Mutating a minibinder against a Pseudomonadaceae response regulator

The target is a response regulator from Pseudomonadaceae, possibly a single domain of it.

Target sequence: MSAVENCKKRDIEATDEKVAFCTSKNVPLTILVVEDDPIIRVIVCSMLEDMGHACIEAKSAECALDVLAIDKSIDLVVTDHSMQGMTGGQLIEIIKRDYTKIPAILATGNPINAAGIEVAVLHKPFFQDDLERVIKETMANNKSI

Starting binder sequence: QSIEDLIFKAYKSIKRIAKKNPKLKKEWKTFKEIMYPLSSYYKEVKNEKEKKLIEKIMYIVSLSYYIYFKKKLNQ

Here is the predicted structure of the unmutated complex.
């Protein structure tokens, strides 16, 4: 079993289905959440699950790329910028090059981290409603392409 | 166990109770809205005194919500 499959299996199992709790009218998406802090990662995934989305977790940009190479069901990537190793901005550059049909959202508290990158930005700290709004906007813009 | 581990375990317990109890929906949303900014600041802050203070606040909030949700589970 490769390190890629270990990351993917753990991430998939960590996004247990929760149906009776949320009555979101969003189109269900499979969203890859990239965040190295485990508390932040579980909170963001909980927000997405409450909106009716499925969440796949990655604890690093490198793990996120491994997941993207294998799992073709991913509709959107939401990544934090500040991570050990590859930053979220660097990850988005690769996604835009190698996974051109998958939109991304960069979560950052510093707008300079998005400079020079055409990407949807989610300003930290954010609430669940902010995340929901940016997702809807990002997906609407992606459909026109 | 580290304080971070205790916060994570408390979060998972609170989430599990919330999933089973739709009447706690508002409290569950409020808990996430408090914990996300605190966790985000904790990750970014460099001053050790500030970092320890934020960690203590996160722990107190997590413990308070855990006790409240456990109480509601018994009602």
């Amino acid at each position: 079993m490769s390190a890629v499959e270990n990351c993917k299996k753990r991430d998939i199992e960590a996004t247990d289905e929760k149906v009776a709790f949320c009555t979101s009218k969003n189109v269900p998406l499979t969203i890859l959440v990239v965040e190295d802090d485990p508390i932040i990662r579980v909170i963001v995934c909980s927000m997405l699950e409450d909106m009716g989305h499925a969440c796949i977790e990655a604890k690093s940009a490198e793990c996120a790329l491994d997941v993207l190479a294998i799992d073709k069901s991913i509709d959107l990537v939401v990544t934090d910028h500040s991570m050990q190793g590859m930053t979220g901005g660097q990850l988005i550059e690769i996604i835009k090059r190698d996974y051109t049909k998958i939109p991304a959202i960069l979560a950052t508290g510093n707008p300079i981290n998005a400079a020079g990158i055409e990407v949807a930005v989610l300003h930290k700290p954010f609430f669940q409603d902010d995340l929901e709004r940016v997702i809807k906007e990002t997906m609407a813009n992606n459909k026109s392409i | 166990q580290s304080i971070e581990d205790l916060i994570f375990k408390a979060y998972k317990s609170i989430k599990r109770i919330a999933k089973k109890n739709p009447k706690l929906k508002k409290e569950w949303k409020t808990f996430k809205e408090i914990m996300y900014p605190l966790s985000s600041y904790y990750k970014e802050v460099k001053n050790e005194k500030e970092k320890k203070l934020i960690e203590k606040i996160m722990y107190i909030v997590s413990l308070s919500y855990y006790i409240y949700f456990k109480k509601k589970l018994n009602q």

All structures and outcomes described here are model predictions, and none is an experimental measurement.

Round 1 introduces Y11F and S39A into the binder. Y11, in helix 1, rests against target V42 and I43 and hydrogen-bonds to target S46, while S39, in helix 2, contacts target I40. Predicted binding is improved, and this variant becomes the parent sequence, the base for further mutations until another scores above it. F11 packs against the same three residues without the hydrogen bond, and A39 grazes target I39, I40 and I43. Shedding hydroxyls may suit this largely nonpolar surface, though neither mutation can be credited alone.

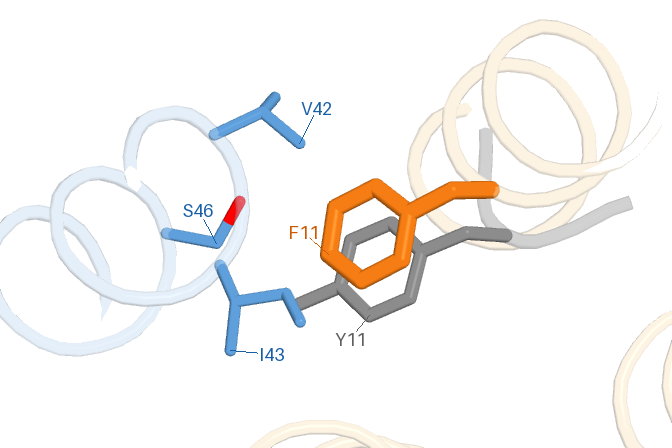
Y11F beside target V42, I43 and S46, with the old side chain in gray, the new one in orange and target residues in blue. Each close-up shows one of several predicted models, with close polar atoms joined by dashes; the text goes by what most predictions agree on, which may be fewer bonds.

Round 2 tries P37G and S40A in helix 2. P37 lies against target P125, and S40 brushes target I40 and K124. The pair is predicted to be tolerated, with no clear gain, so the parent sequence stays. G37 only skims target P125, and A40 is as peripheral as the serine. Binder E33 gains a backbone hydrogen bond to target Q128, which may help offset the lost packing.

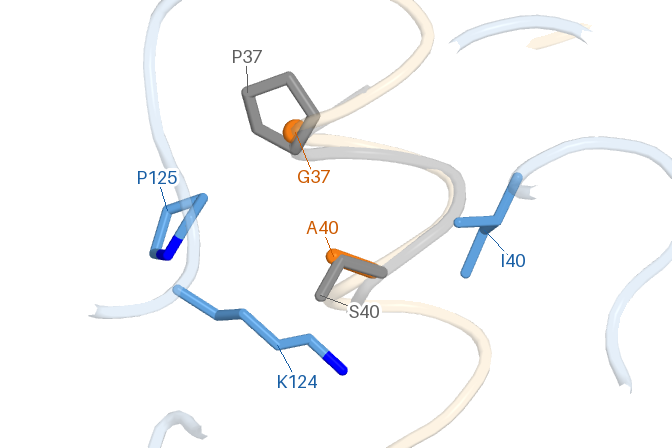
S40A and P37G with target I40, K124 and P125.

Round 3 makes F8K and K15N in helix 1. F8 covers target P38, I39 and V42, and K15 forms a salt bridge with target E49. Predicted affinity is much lower, and both mutations are discarded. K8 retains only target P38, and N15 hardly reaches target E49. Uncovering a hydrophobic patch while breaking an ion pair probably explains the drop.

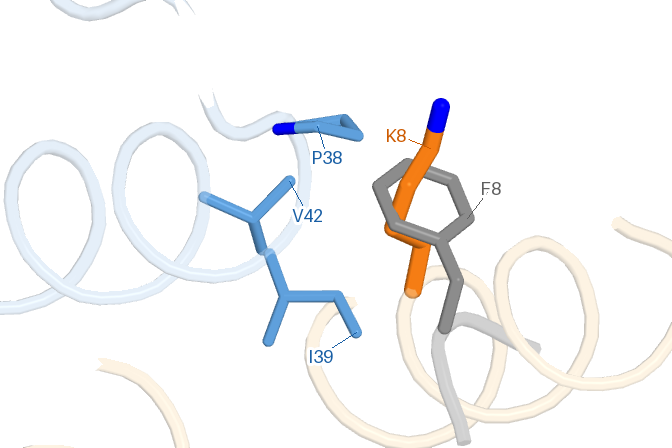
F8K with target P38, I39 and V42.

Round 4 pairs I7W with F11I. I7 contacts target I39, and F11 spans target V42, I43 and S46. The variant scores below the parent sequence and is set aside. W7 reaches no new partner, I11 makes only glancing contacts, and binder M58 in helix 3 loses target I39. Isoleucine is hydrophobic, but its short, branched shape seems a poor substitute for the ring.

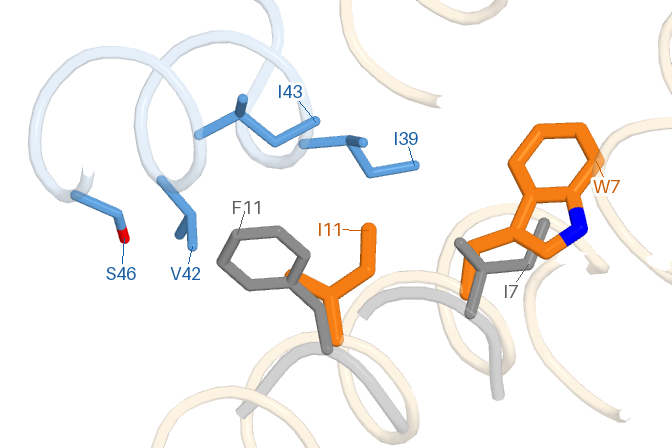
F11I and I7W with target I39, V42, I43 and S46.

Round 5 reverses two charges with K19D and K29E. K19, in helix 1, forms a salt bridge with target D50, and K29, in helix 2, forms one with target D129. The change is predicted to be damaging and is not kept. D19 puts a negative charge near target D50, and E29 has no lasting contact. These acidic parts of the target appear to prefer positive partners.

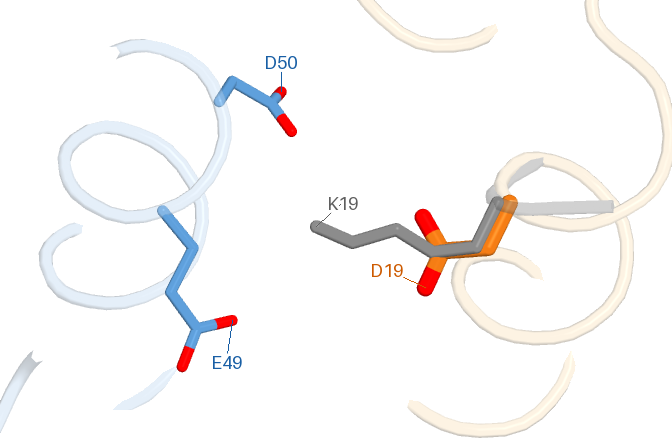
K19D with target E49 and D50.

Round 6 brings in F8Y and E33N. F8 sits over target P38, I39 and V42, and E33, in helix 2, leans on target F127. The combination is predicted to be advantageous and becomes the new parent sequence. Y8 preserves the ring's contacts, while N33 keeps target F127 and adds a hydrogen bond to the backbone of target Q128. Binder K29 also settles against that glutamine. Removing a negative charge near target D129 may help, but the two mutations are not tested separately.

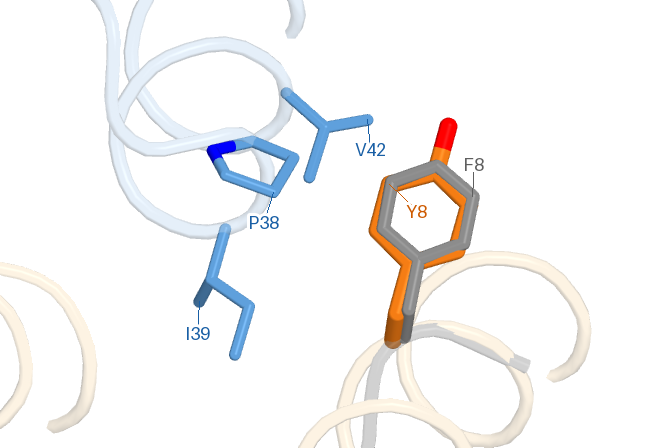
F8Y with target P38, I39 and V42.

Round 7 applies K32A and Y36H in helix 2. K32 lies along target S46 and M47, forms a salt bridge with target D50 and hydrogen-bonds to target Q128. Y36 nestles among target I40, I43, V44, P125 and F126. Predicted binding is sharply reduced, so neither is retained. A32 keeps only target M47. H36 contacts target I43, M47 and F126, hydrogen-bonding to the backbone of the last, but gives up target I40, V44 and P125. The loss likely reflects weakening a polar network and a hydrophobic anchor together.

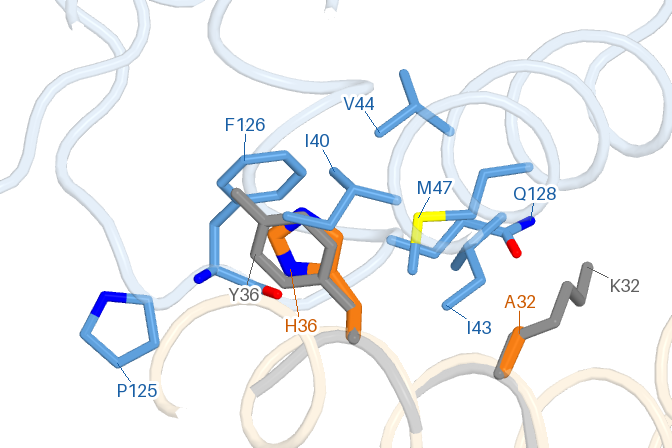
Y36H and K32A with target I40, I43, V44, M47, P125, F126 and Q128.

Round 8 tests F11H and K43F. F11 packs against target V42, I43 and S46. K43, in helix 2, forms salt bridges with target E35, D36 and D80, touches target I40 and hydrogen-bonds to the backbone of target S82. Predicted affinity is lower, and the parent sequence stands. H11 keeps target V42 and I43 and hydrogen-bonds to target S46, but F43 makes only faint contacts. A neutral ring cannot balance a cluster of carboxylates, which is a plausible cause.

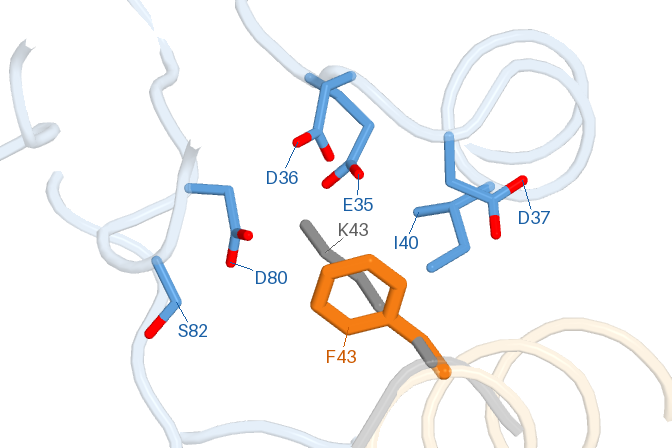
K43F with target E35, D36, D37, I40, D80 and S82.

Round 9 combines K15N and K32R. K15 now packs against and hydrogen-bonds to target S46 as well as pairing with target E49, while K32 links target S46, M47, D50 and Q128. This variant scores below the parent sequence and is dropped. R32 preserves the salt bridge and the hydrogen bond to target Q128, but N15 merely brushes target V42, and binder Y8 loses target I39 and V42. The trouble may lie in helix 1, although the arginine cannot be cleared.

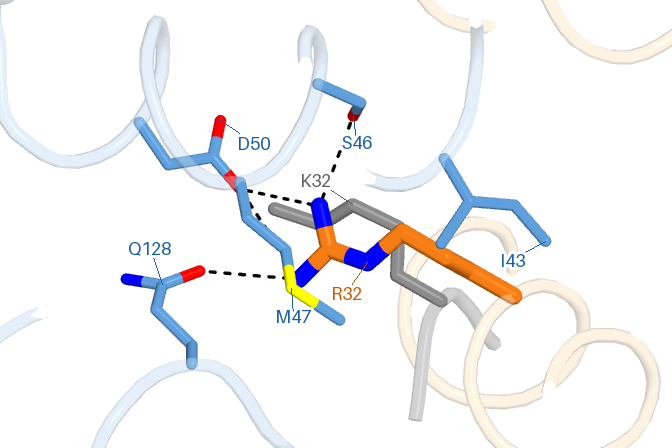
K32R with target I43, S46, M47, D50 and Q128.

Round 10 makes E4Q and K32E. E4, early in helix 1, grazes target I39, and K32 holds its salt bridge to target D50. The mutations are predicted to be strongly damaging and are rejected. Q4 remains marginal. E32 hydrogen-bonds to target S46, but loses target M47 and Q128 and sits close to target D50. Replacing attraction with repulsion is the likeliest explanation.

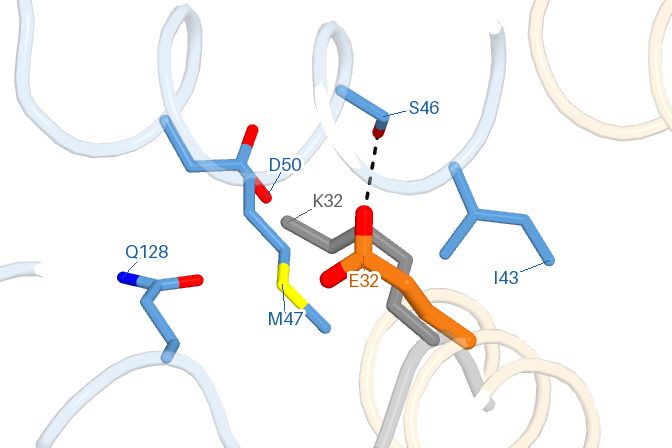
K32E with target I43, S46, M47, D50 and Q128.

Round 11 introduces W28F and N33D in helix 2. W28 rests on target S46 and hydrogen-bonds to target D50, while N33 contacts target F127 and the backbone of target Q128. Predicted binding is reduced, and the parent sequence is retained. F28 lacks the indole NH that donates the hydrogen bond and scarcely meets either partner. D33 keeps the asparagine's contacts but restores a negative charge near an acidic surface, so either mutation could contribute.

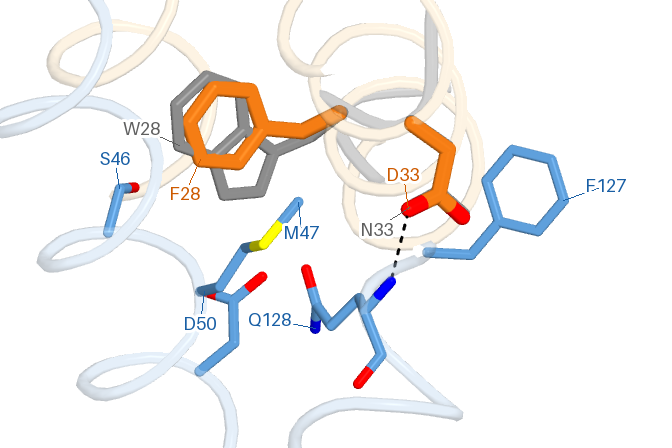
N33D and W28F with target S46, M47, D50, F127 and Q128.

Round 12 tries K29M and P37E. K29 lies against target Q128 and pairs with target D129, and P37 contacts target P125. Lower affinity is predicted, so the pair is left behind. E37 still packs against the target proline, whereas M29 loses the salt bridge and only skims target Q128. As in round 5, the result is consistent with a useful positive charge at binder position 29.

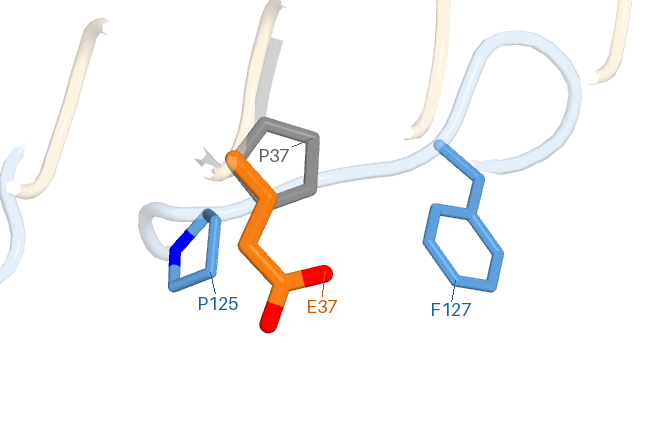
P37E with target P125 and F127.

Round 13 couples K15T with M35F. K15 engages target S46 and E49, and M35, in helix 2, has slight contact with target I43. The variant scores far below the parent sequence and is discarded. F35 packs against target I39 and I43, but T15 only grazes target V42, and binder I7, Y8 and F11 each lose a partner. The lost salt bridge, perhaps with the new ring crowding helix 1, seems to outweigh the added packing.

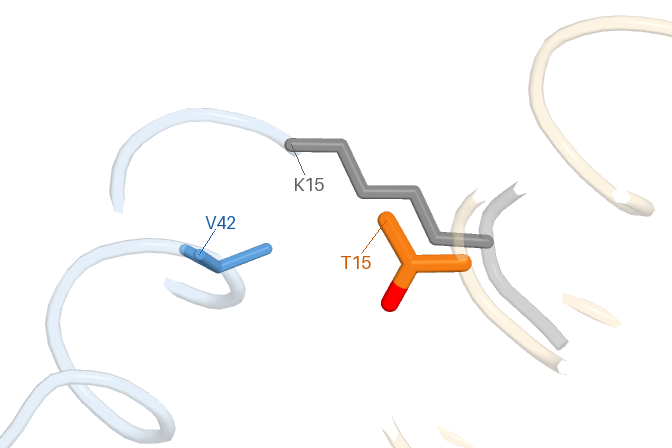
K15T with target V42, the old binder laid onto the new pose.

Round 14 changes the same positions with K15E and M35N. In the parent sequence, K15 pairs with target E49 and M35 brushes target I43. These mutations are predicted to be damaging and are not carried forward. N35 packs against target I43. E15 hydrogen-bonds to target S46 and finds a salt bridge with target R10, but it lies near target E49, and binder K12 and K19 end up close to that arginine. The new ion pair apparently fails to pay for these like-charge encounters.

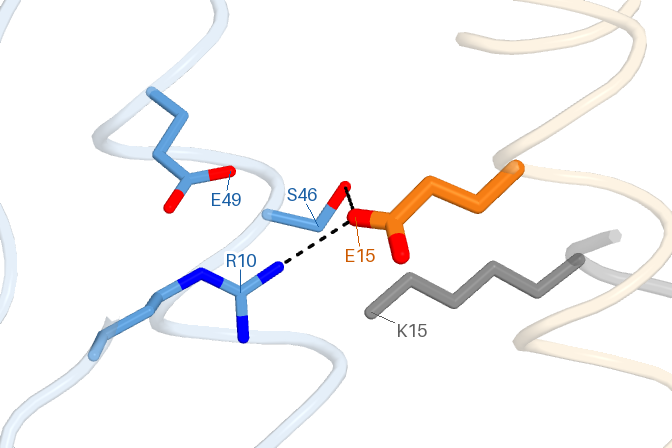
K15E with target R10, S46 and E49.

Round 15 applies K32H and N33I. K32 connects target S46, M47, D50 and Q128, while N33 touches target F127 and hydrogen-bonds to the backbone of target Q128. Predicted affinity is far lower, and the parent sequence stays. H32 engages only target S46, and I33 keeps only target F127. Histidine is shorter than lysine and mostly uncharged, and isoleucine has no polar group, which probably costs the salt bridge and both hydrogen bonds.

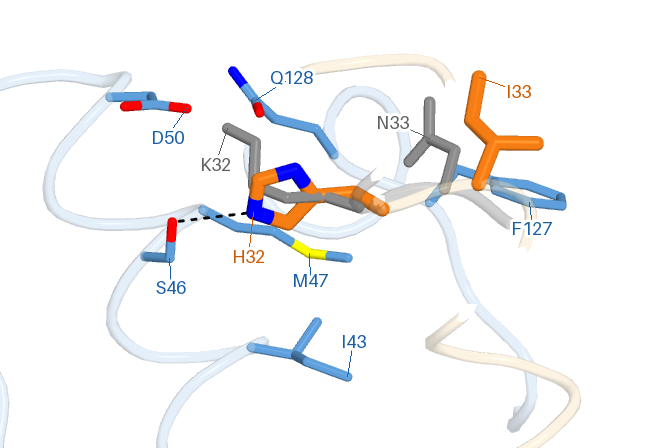
K32H and N33I with target I43, S46, M47, D50, F127 and Q128.

Round 16 makes E4I and K12L in helix 1. E4 and K12 lightly touch target I39 and V42, respectively. Predicted binding is essentially unchanged, so the parent sequence is kept. I4 packs against target I39, while L12 stays marginal. Extra hydrophobicity at this rim appears to add little.

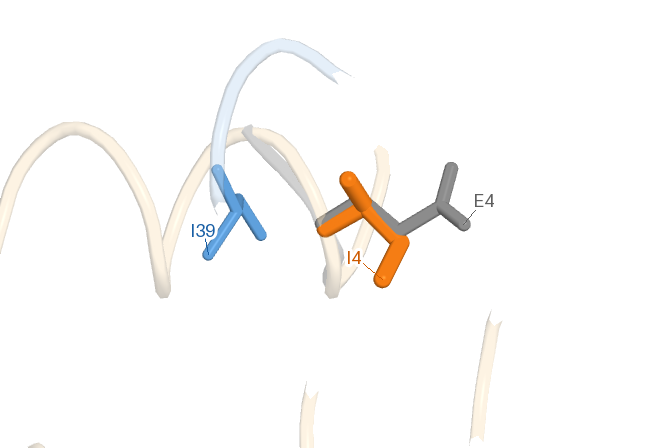
E4I with target I39.

Round 17 pairs F11V with W28K. F11 covers target V42, I43 and S46, and W28 contacts target S46 and D50. The variant scores below the parent sequence and is not adopted. V11 reaches only target V42, while K28 forms a salt bridge with target D50 but loses target S46. The ion pair does not seem to make up for removing two aromatic surfaces.

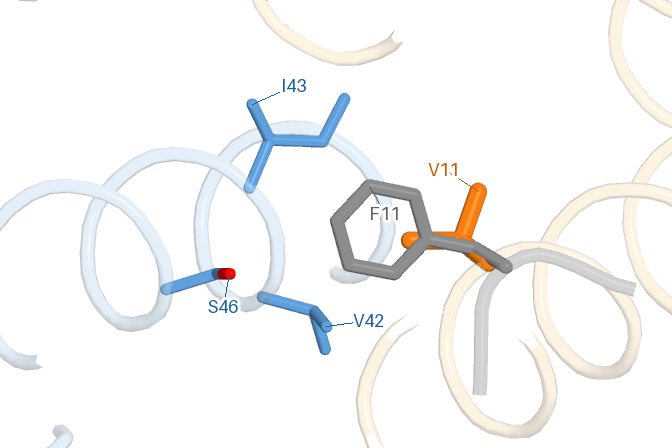
F11V with target V42, I43 and S46.

The best design overall is the round 6 variant, carrying F8Y, Y11F, E33N and S39A. It scores far above the starting binder, and its interface is predicted with confidence.

Final binder sequence: QSIEDLIYKAFKSIKRIAKKNPKLKKEWKTFKNIMYPLASYYKEVKNEKEKKLIEKIMYIVSLSYYIYFKKKLNQ

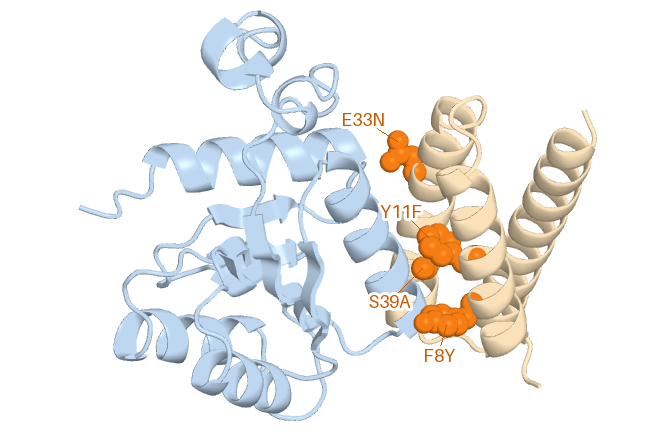
The final complex, with the target in pale blue, the binder in pale orange and side chains that differ from the start as orange spheres.

Against this target, the predictions favor aromatic packing flanked by positive charges, though paired mutations leave each position's share uncertain. Binder Y8 and F11, alongside I7, cover the target helix from P38 to S46, and binder Y36 sits between that helix and target P125 and F126. Binder W28 offers both a broad ring and a hydrogen-bond donor to target D50, while a neutral, polar N33 meets the backbone of target Q128.

The predictions also favor lysines facing the target's acids: binder K15 at target E49, K29 at target D129, K32 at target D50, and K43 at the target's E35, D36 and D80 cluster. They disfavor shrinking the aromatic side chains and neutralizing or reversing those charges, with the loss of positive charge at binder position 32 accompanying a large predicted drop each time. The rim, at binder positions 4, 12 and 40, appears more forgiving but offers no predicted gain from the mutations tried.